The starting design was a helical minibinder of 94 residues, set against a bacterial STAS/SEC14 domain-containing protein. Every structure and every binding outcome here was computed, and none was measured.

The target sequence: MSKTVILETDYATLWYHPEAKIVHHEFHRFIHGDQFRGVLEKGLEIFKQYGAHKWLSDDRKNSALSKADSEWGLGDWNPRVFASGWKYWAVVMPDKRVGQMNMDWLMRENIKNGLTIKVFEDADEALAWLESVE

The starting binder: SEKEKLLKDLENFSPEVIKGLFKLRMGKSLKNYEKLKDEFLKKNEKNESIQKIHRILMEGPKEGEEELFEELMEKLLERFKEEFGEEEEEEIMQ

Modelled complex:
């Protein structure tokens, strides 16, 4: 009742938390291309459907994006998700050094678009924060 | 193995090549990507390792290359920091 599973695969799970309107993904391993972009596209659909403004990324098991995926994310996906009203980004950082470096880059780019971003050690803390903001 | 060869080749690239690969992969110049790619590939057209490493880093891994992609990224970061340090890393990523 407090959350809905939108997509559940061996590589990712996507939830929607209706009370605080949070789109929440967890990557279970490094993914790229259609799998990666598909998760972000489905989350954007939920953003539009429910007017959500909050996203939780649990990237602990992910790594660095390919250049092609990062260019797609920054050049194509970001304009659309910001037009949809994205305001808060809670991040659980990748375990791997190169994933952390890539996430730092992505956060720096997204701060320029007015996002409020915070990093957490686990998803429960991230959810609590997202539930506390407007 | 081919993975071990590519990692060894990357480890032994000159500082100039390491900087070039790092700039192409990690730099802010997304709008100039095609021009930078063309210039880099032309300059290194006879280096098979650079060509393959560049493809994997820029276009992404093909199926079965996921572990290789991650290891090449880690190696490139290690080599860049070893040659140029964290301050230059931050400047390029800005």
């Amino acid at each position: 009742m407090s959350k809905t599973v939108i997509l559940e695969t061996d590589y990712a799970t996507l939830w929607y938390h209706p009370e605080a309107k949070i789109v929440h993904h967890e990557f279970h391993r490094f993914i790229h291309g259609d799998q990666f972009r598909g998760v972000l596209e489905k989350g954007l659909e939920i953003f539009k459907q429910y007017g959500a403004h909050k996203w939780l990324s649990d990237d602990r098991k992910n790594s660095a994006l390919s250049k092609a995926d990062s260019e797609w994310g920054l050049g194509d996906w970001n304009p659309r998700v910001f037009a949809s009203g994205w305001k808060y980004w809670a991040v659980v950082m990748p375990d791997k050094r190169v994933g952390q470096m890539n996430m730092d880059w992505l956060m720096r780019e997204n701060i320029k678009n007015g996002l409020t971003i915070k990093v957490f050690e686990d998803a429960d803390e991230a959810l609590a924060w997202l539930e506390s903001v407007e | 193995s081919e993975k071990e060869k590519l990692l060894k080749d990357l480890e032994n690239f000159s500082p100039e090549v390491i900087k070039g690969l790092f700039k192409l992969r990690m730099g802010k110049s997304l709008k100039n990507y095609e021009k930078l790619k063309d210039e880099f590939l032309k300059k290194n057209e006879k280096n098979e390792s650079i060509q393959k490493i560049h493809r994997i880093l820029m276009e992404g891994p093909k199926e079965g290359e996921e572990e290789l992609f991650e290891e090449l990224m880690e190696k490139l970061l290690e080599r860049f920091k070893e040659e140029f340090g964290e301050e230059e890393e931050e400047e390029i990523m800005q």

The binder's fifth helix made most of the contacts, running from the target's Phe30 and His32 to its Arg97, Val98 and Met101. The second and fourth helices met target Lys67, and the sixth reached Met101 and Trp105. Each round modified the best design so far, which we will call the parent.

Round one made the substitution Q94V at the binder's tail, where glutamine grazed target Arg108. The model reported unaltered binding. Valine grazed the same arginine, suggesting a peripheral position.

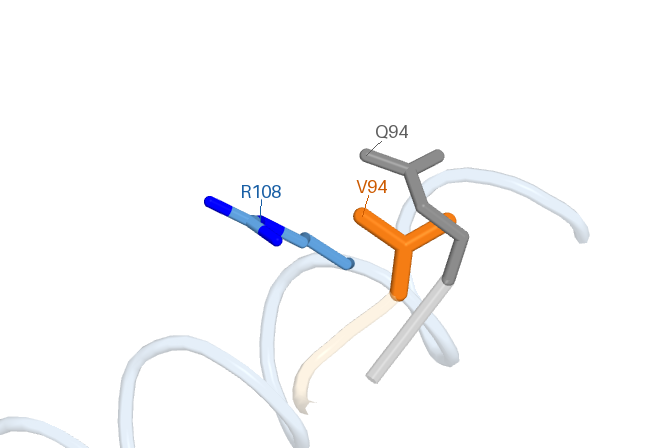
Q94V beside target Arg108, with the old side chain gray, the new one orange and the target blue. Dashes in these pictures mark polar contacts in a single prediction; the description keeps to bonds found in a majority of the models.

Round two tried G60M, at a loop glycine that brushed target Ser66. On this prediction, it would make binding weaker. The variant could not be placed reliably; perhaps the loop needed glycine's flexibility or small size.

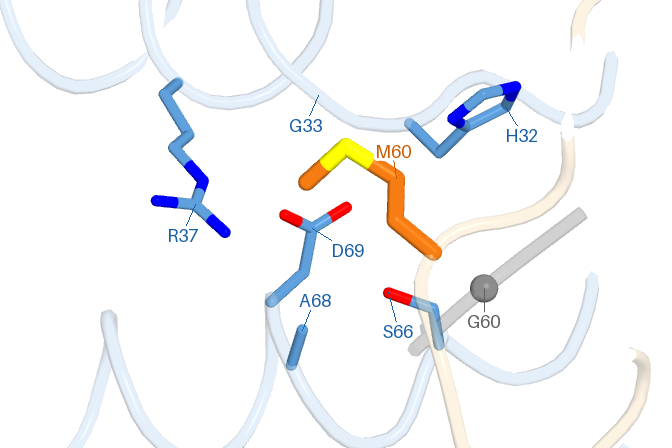
G60M among target residues including His32, Ser66 and Ala68.

Round three paired R25K in the second helix with M58R in the fourth. Both old residues lay against target Lys67, and Arg25 also hydrogen-bonded to the backbone of target Leu65. Predicted affinity was retained from the parent. Lysine kept that bond and added a backbone hydrogen bond with target Asn102, while Arg58 scarcely reached Lys67, so a gain and a loss may have cancelled.

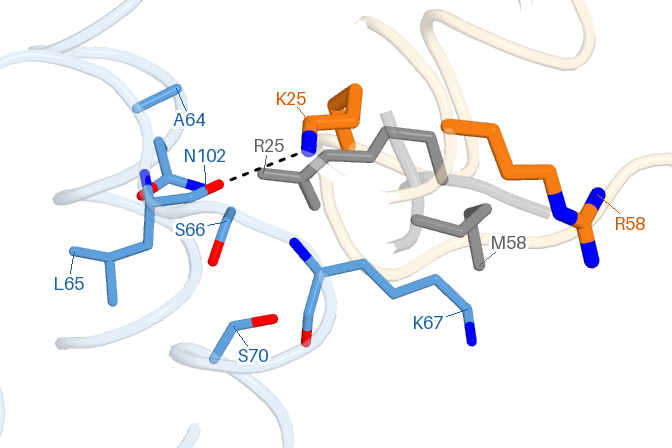
R25K and M58R near target Leu65, Lys67 and Asn102.

Round four combined R25K with E70L in the fifth helix, where glutamate touched target Phe30 and Ser63 and formed a salt bridge with Lys96. The modelled interaction lost strength against the parent. No dependable pose emerged to show why, and neither substitution could be blamed alone.

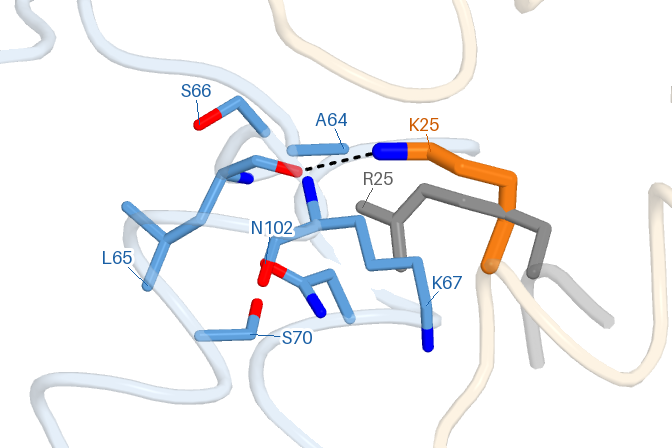
R25K with target Leu65, Ser66, Lys67 and Asn102.

Round five brought G27W and F69S. The loop glycine skimmed target Lys67 and Trp105, while Phe69, in the fifth helix, rested on target Phe30, Leu65 and Ser66. Judged against the parent, the pair conferred no change in predicted binding. Serine hardly reached Phe30, but Trp27 made a backbone hydrogen bond with Lys67, which may have compensated.

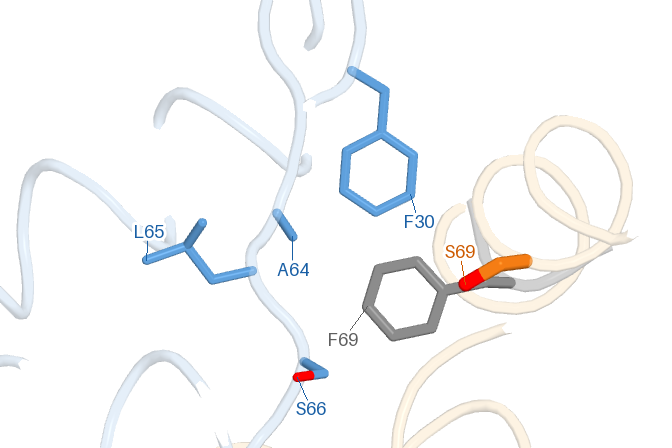
F69S facing target Phe30, Ala64, Leu65 and Ser66.

Round six joined E66K and E70D in the fifth helix. Glu66 lay against target Phe30 and His32, hydrogen-bonding to the histidine, and Glu70 paired with target Lys96. For the modelled complex, this was a strongly affinity-reducing change. Reversing one charge while shortening its neighbour may have unsettled this patch, though the pose was too uncertain to tell.

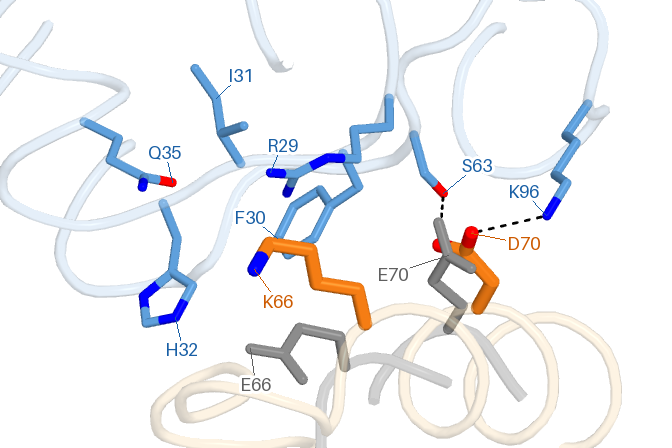
E66K and E70D near target Phe30, His32, Ser63 and Lys96.

Round seven tested Y33S, at a third-helix tyrosine with no consistent target contact, and E70R, at the same salt-bridging glutamate. The model's output was essentially unaltered binding. Ser33 made no consistent contact either, while Arg70 still touched target Phe30 and Ser63. The bridge to Lys96 thus seemed dispensable here, perhaps offset by a new backbone bond between binder Met58 and target Lys67.

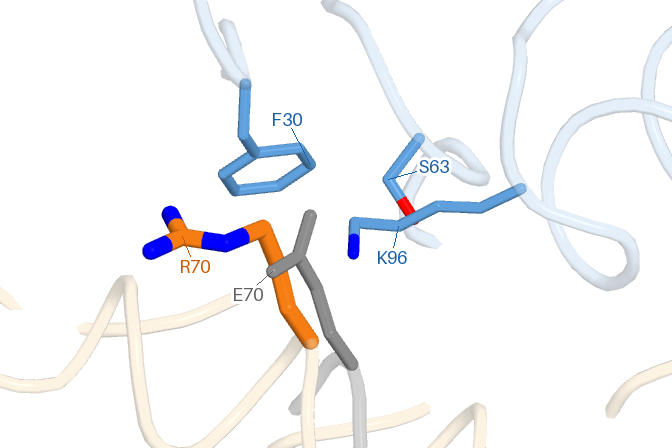
E70R with target Phe30, Ser63 and Lys96.

Round eight introduced E66F, at the glutamate bonded to target His32, and E90Y, at a sixth-helix residue just reaching target Arg108. By this prediction, the pair would weaken binding. With no trustworthy placement of the variant, the cause remained open.

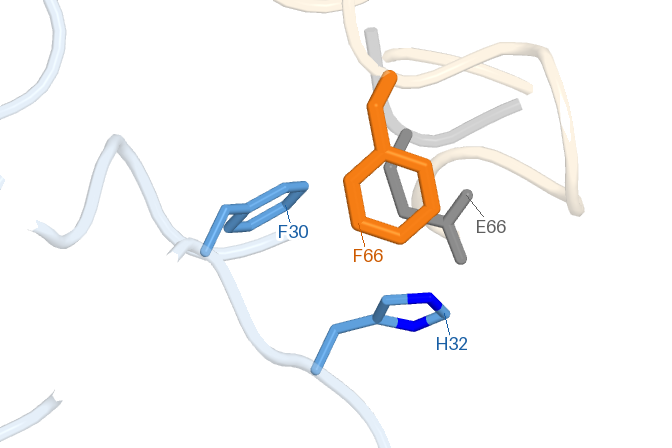
E66F beside target Phe30 and His32.

Round nine revisited that His32 partner with E66R and added M93F, where the sixth-helix methionine touched target Met101 and Trp105. Computed affinity stayed at the parent's level. Arg66 kept contact with target Phe30, despite the like charge of target Arg29 nearby, and Phe93 kept Met101 while making a backbone hydrogen bond with target Arg108. Glutamate at 66 was apparently replaceable in this pairing. The parent was still the starting design.

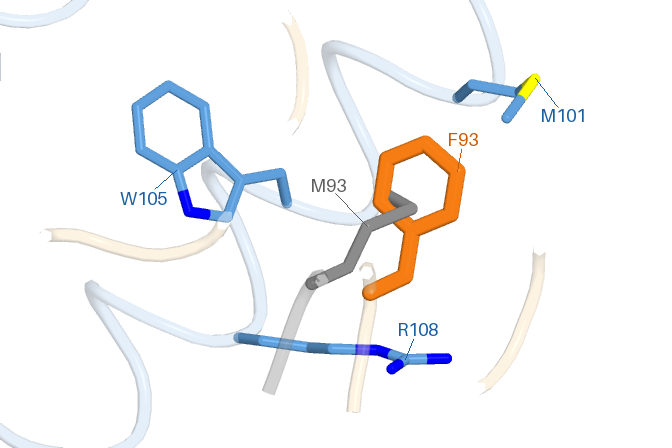
M93F with target Met101, Trp105 and Arg108.

Round ten made K28F and L77F. The loop residue Lys28 sat near another positive charge, target Lys112, and Leu77, in the fifth helix, touched target Arg97 and Met101. The predicted interaction gained strength, and this variant became the parent. Phe28 settled against target Lys67, Glu71 and Trp105, and Phe77 against Val98 and Met101. Trading charge repulsion for aromatic packing plausibly helped, although the two substitutions were not tested separately.

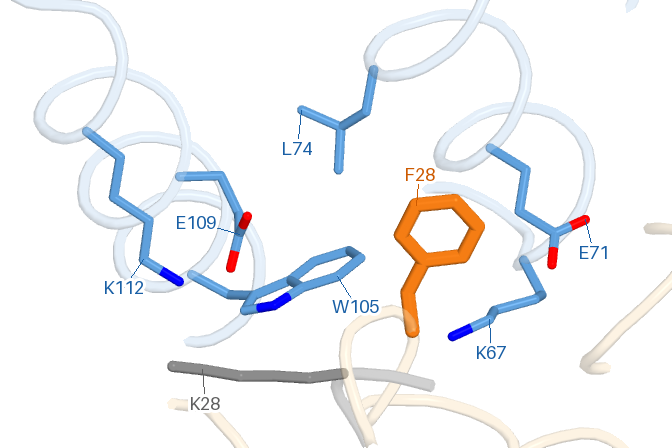
K28F among target residues including Lys67, Glu71, Trp105 and Lys112.

Round eleven tried E89I, where the sixth-helix glutamate leaned on target Met101. Compared with the new parent, it conferred no change in expected binding and was set aside. Isoleucine touched the same methionine, so extra hydrophobicity seemed to offer little there.

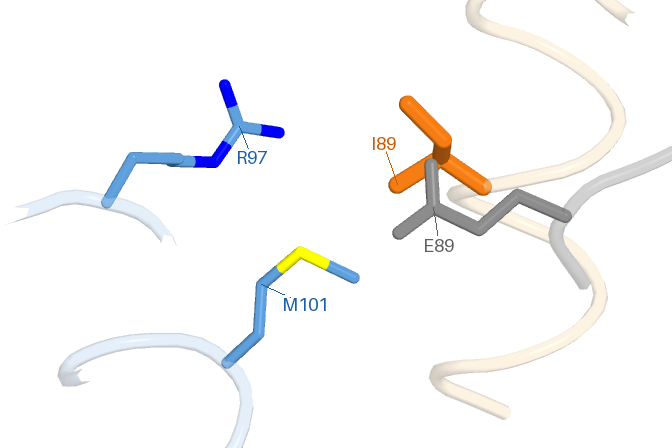
E89I near target Arg97 and Met101, with the old binder laid onto the new pose.

Round twelve made F77E, replacing the ring that lay on target Val98 and Met101. In the computed complex this was an affinity-enhancing change, and it was carried forward. Glu77 kept both contacts and formed a salt bridge with target Arg97, while binder Glu74 gained one with target Lys96. Glutamate probably suited this spot because its methylene groups could cover the hydrophobic surface while its carboxylate met the arginine.

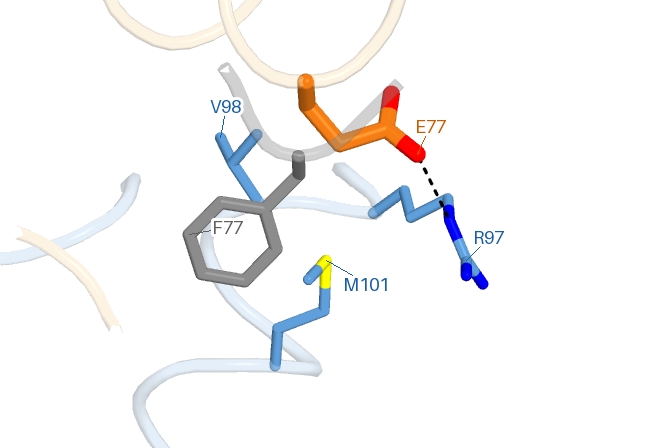
F77E with target Arg97, Val98 and Met101.

Round thirteen combined F22G and L57K. Phe22, in the second helix, touched target Met101, and Leu57, in the fourth, shared a backbone-to-backbone hydrogen bond with target Lys67. The model returned severely impaired binding. Lys57 kept its backbone bond, but Gly22 lost hold of the target, and binder Leu24 and Arg25 lost their bonds to Lys67 and Leu65. Removing the ring may have loosened the second helix, though Lys57 could also have contributed.

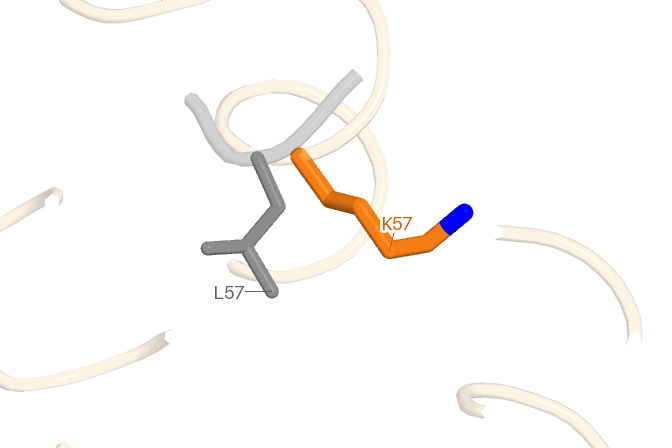
L57K, with no target residue close enough to be drawn.

Round fourteen tested F69L alone, where the ring now touched target Phe30, Ala64, Leu65 and Ser66. On this prediction, binding would be far weaker. Leucine reached only Phe30 and Ser66, and binder Pro61 and Glu66 both lost contact with Phe30. The ring may have organized that patch in this parent. Yet serine had been tolerated earlier alongside G27W, so the need for it seemed to depend on context.

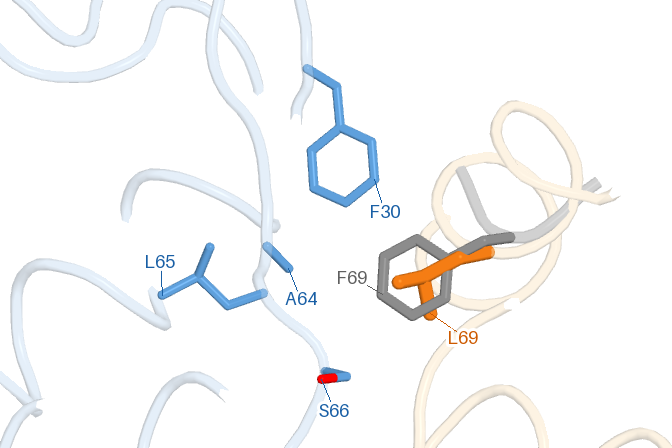
F69L facing target Phe30, Ala64, Leu65 and Ser66.

Round fifteen took R25K by itself. In this parent, arginine touched target Lys67 and hydrogen-bonded to Asn102 and the Leu65 backbone. Predicted affinity improved over the parent, and the substitution was kept. Lysine preserved the Leu65 bond and lay against target Ser66. Its smaller tip may have fitted that loop better, though the contacts did not clearly explain the gain. Earlier, its companion substitutions or the different parent may have hidden any benefit.

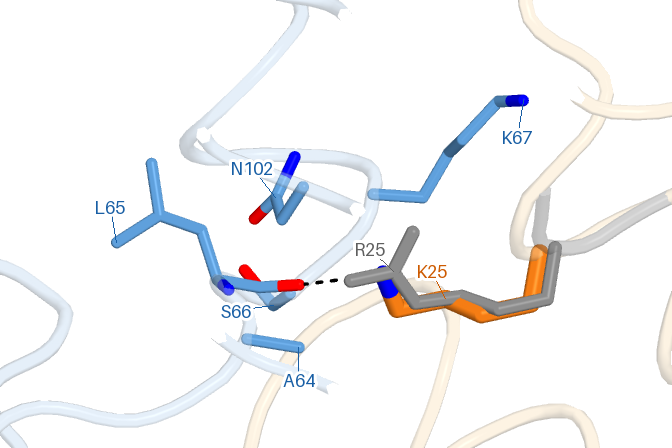
R25K near target Leu65, Ser66, Lys67 and Asn102.

Round sixteen paired S29H with E59S. The loop serine brushed target Trp105 and Glu109, and the fourth-helix glutamate brushed target Ser66 and Ala68. The modelled interaction lost a great deal of strength against the parent. His29 rested on Trp105 and Ser59 grazed target His32, but binder Leu24 and Leu57 lost their backbone bonds with target Lys67. The binder had probably shifted, at a cost the new packing could not repay.

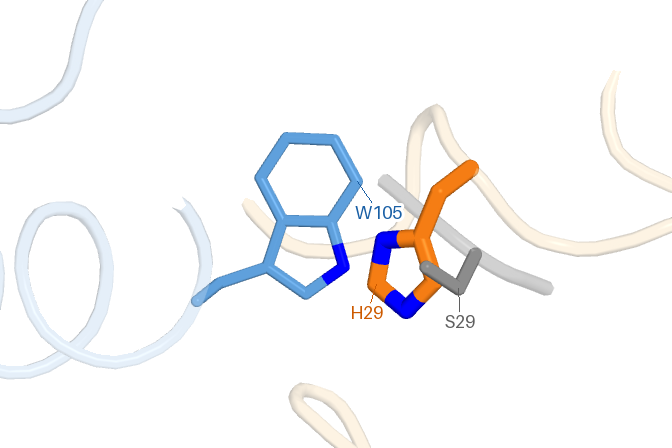
S29H beside target Trp105, with the old binder laid onto the new pose.

The best design was therefore the one from round fifteen. It carried R25K, K28F and L77E, the last by way of phenylalanine, and was predicted to bind far better than the start, with a confidently modelled interface.

Its sequence: SEKEKLLKDLENFSPEVIKGLFKLKMGFSLKNYEKLKDEFLKKNEKNESIQKIHRILMEGPKEGEEELFEELMEKLEERFKEEFGEEEEEEIMQ

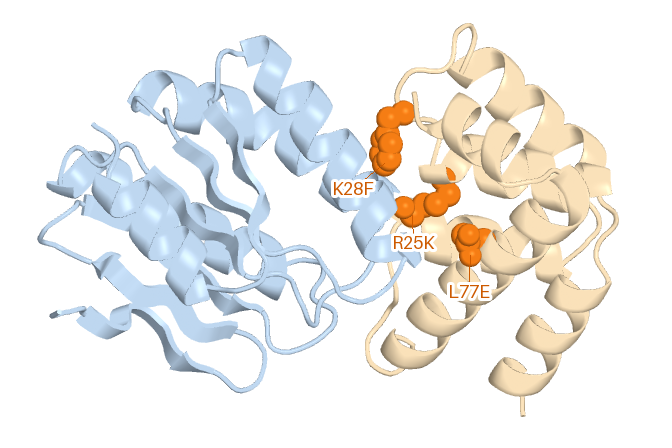
The whole final complex, with the target pale blue, the binder pale orange and side chains that differ from the start as orange spheres.

So what did this target want from a binder? The predictions favored lysine at binder position 25, against target Leu65 and Ser66, and glutamate at 77, where it joined binder Glu86 and Glu89 around target Arg97. With less direct evidence, they favored an aromatic ring at 28, against target Trp105, over a lysine near target Lys112. They also favored keeping phenylalanine at 69 against target Phe30, and probably at 22 against Met101, along with glycine at 60.

Positions 89 and 94 tolerated the substitutions tried, while the glutamates at 66 and 70 were safest left alone, since only the pairings with arginine there held their predicted affinity. Above all, the predictions argued against disturbing the packing around target Phe30 or the backbone hydrogen bonds with target Lys67, because losses there accompanied the steepest declines in the later designs.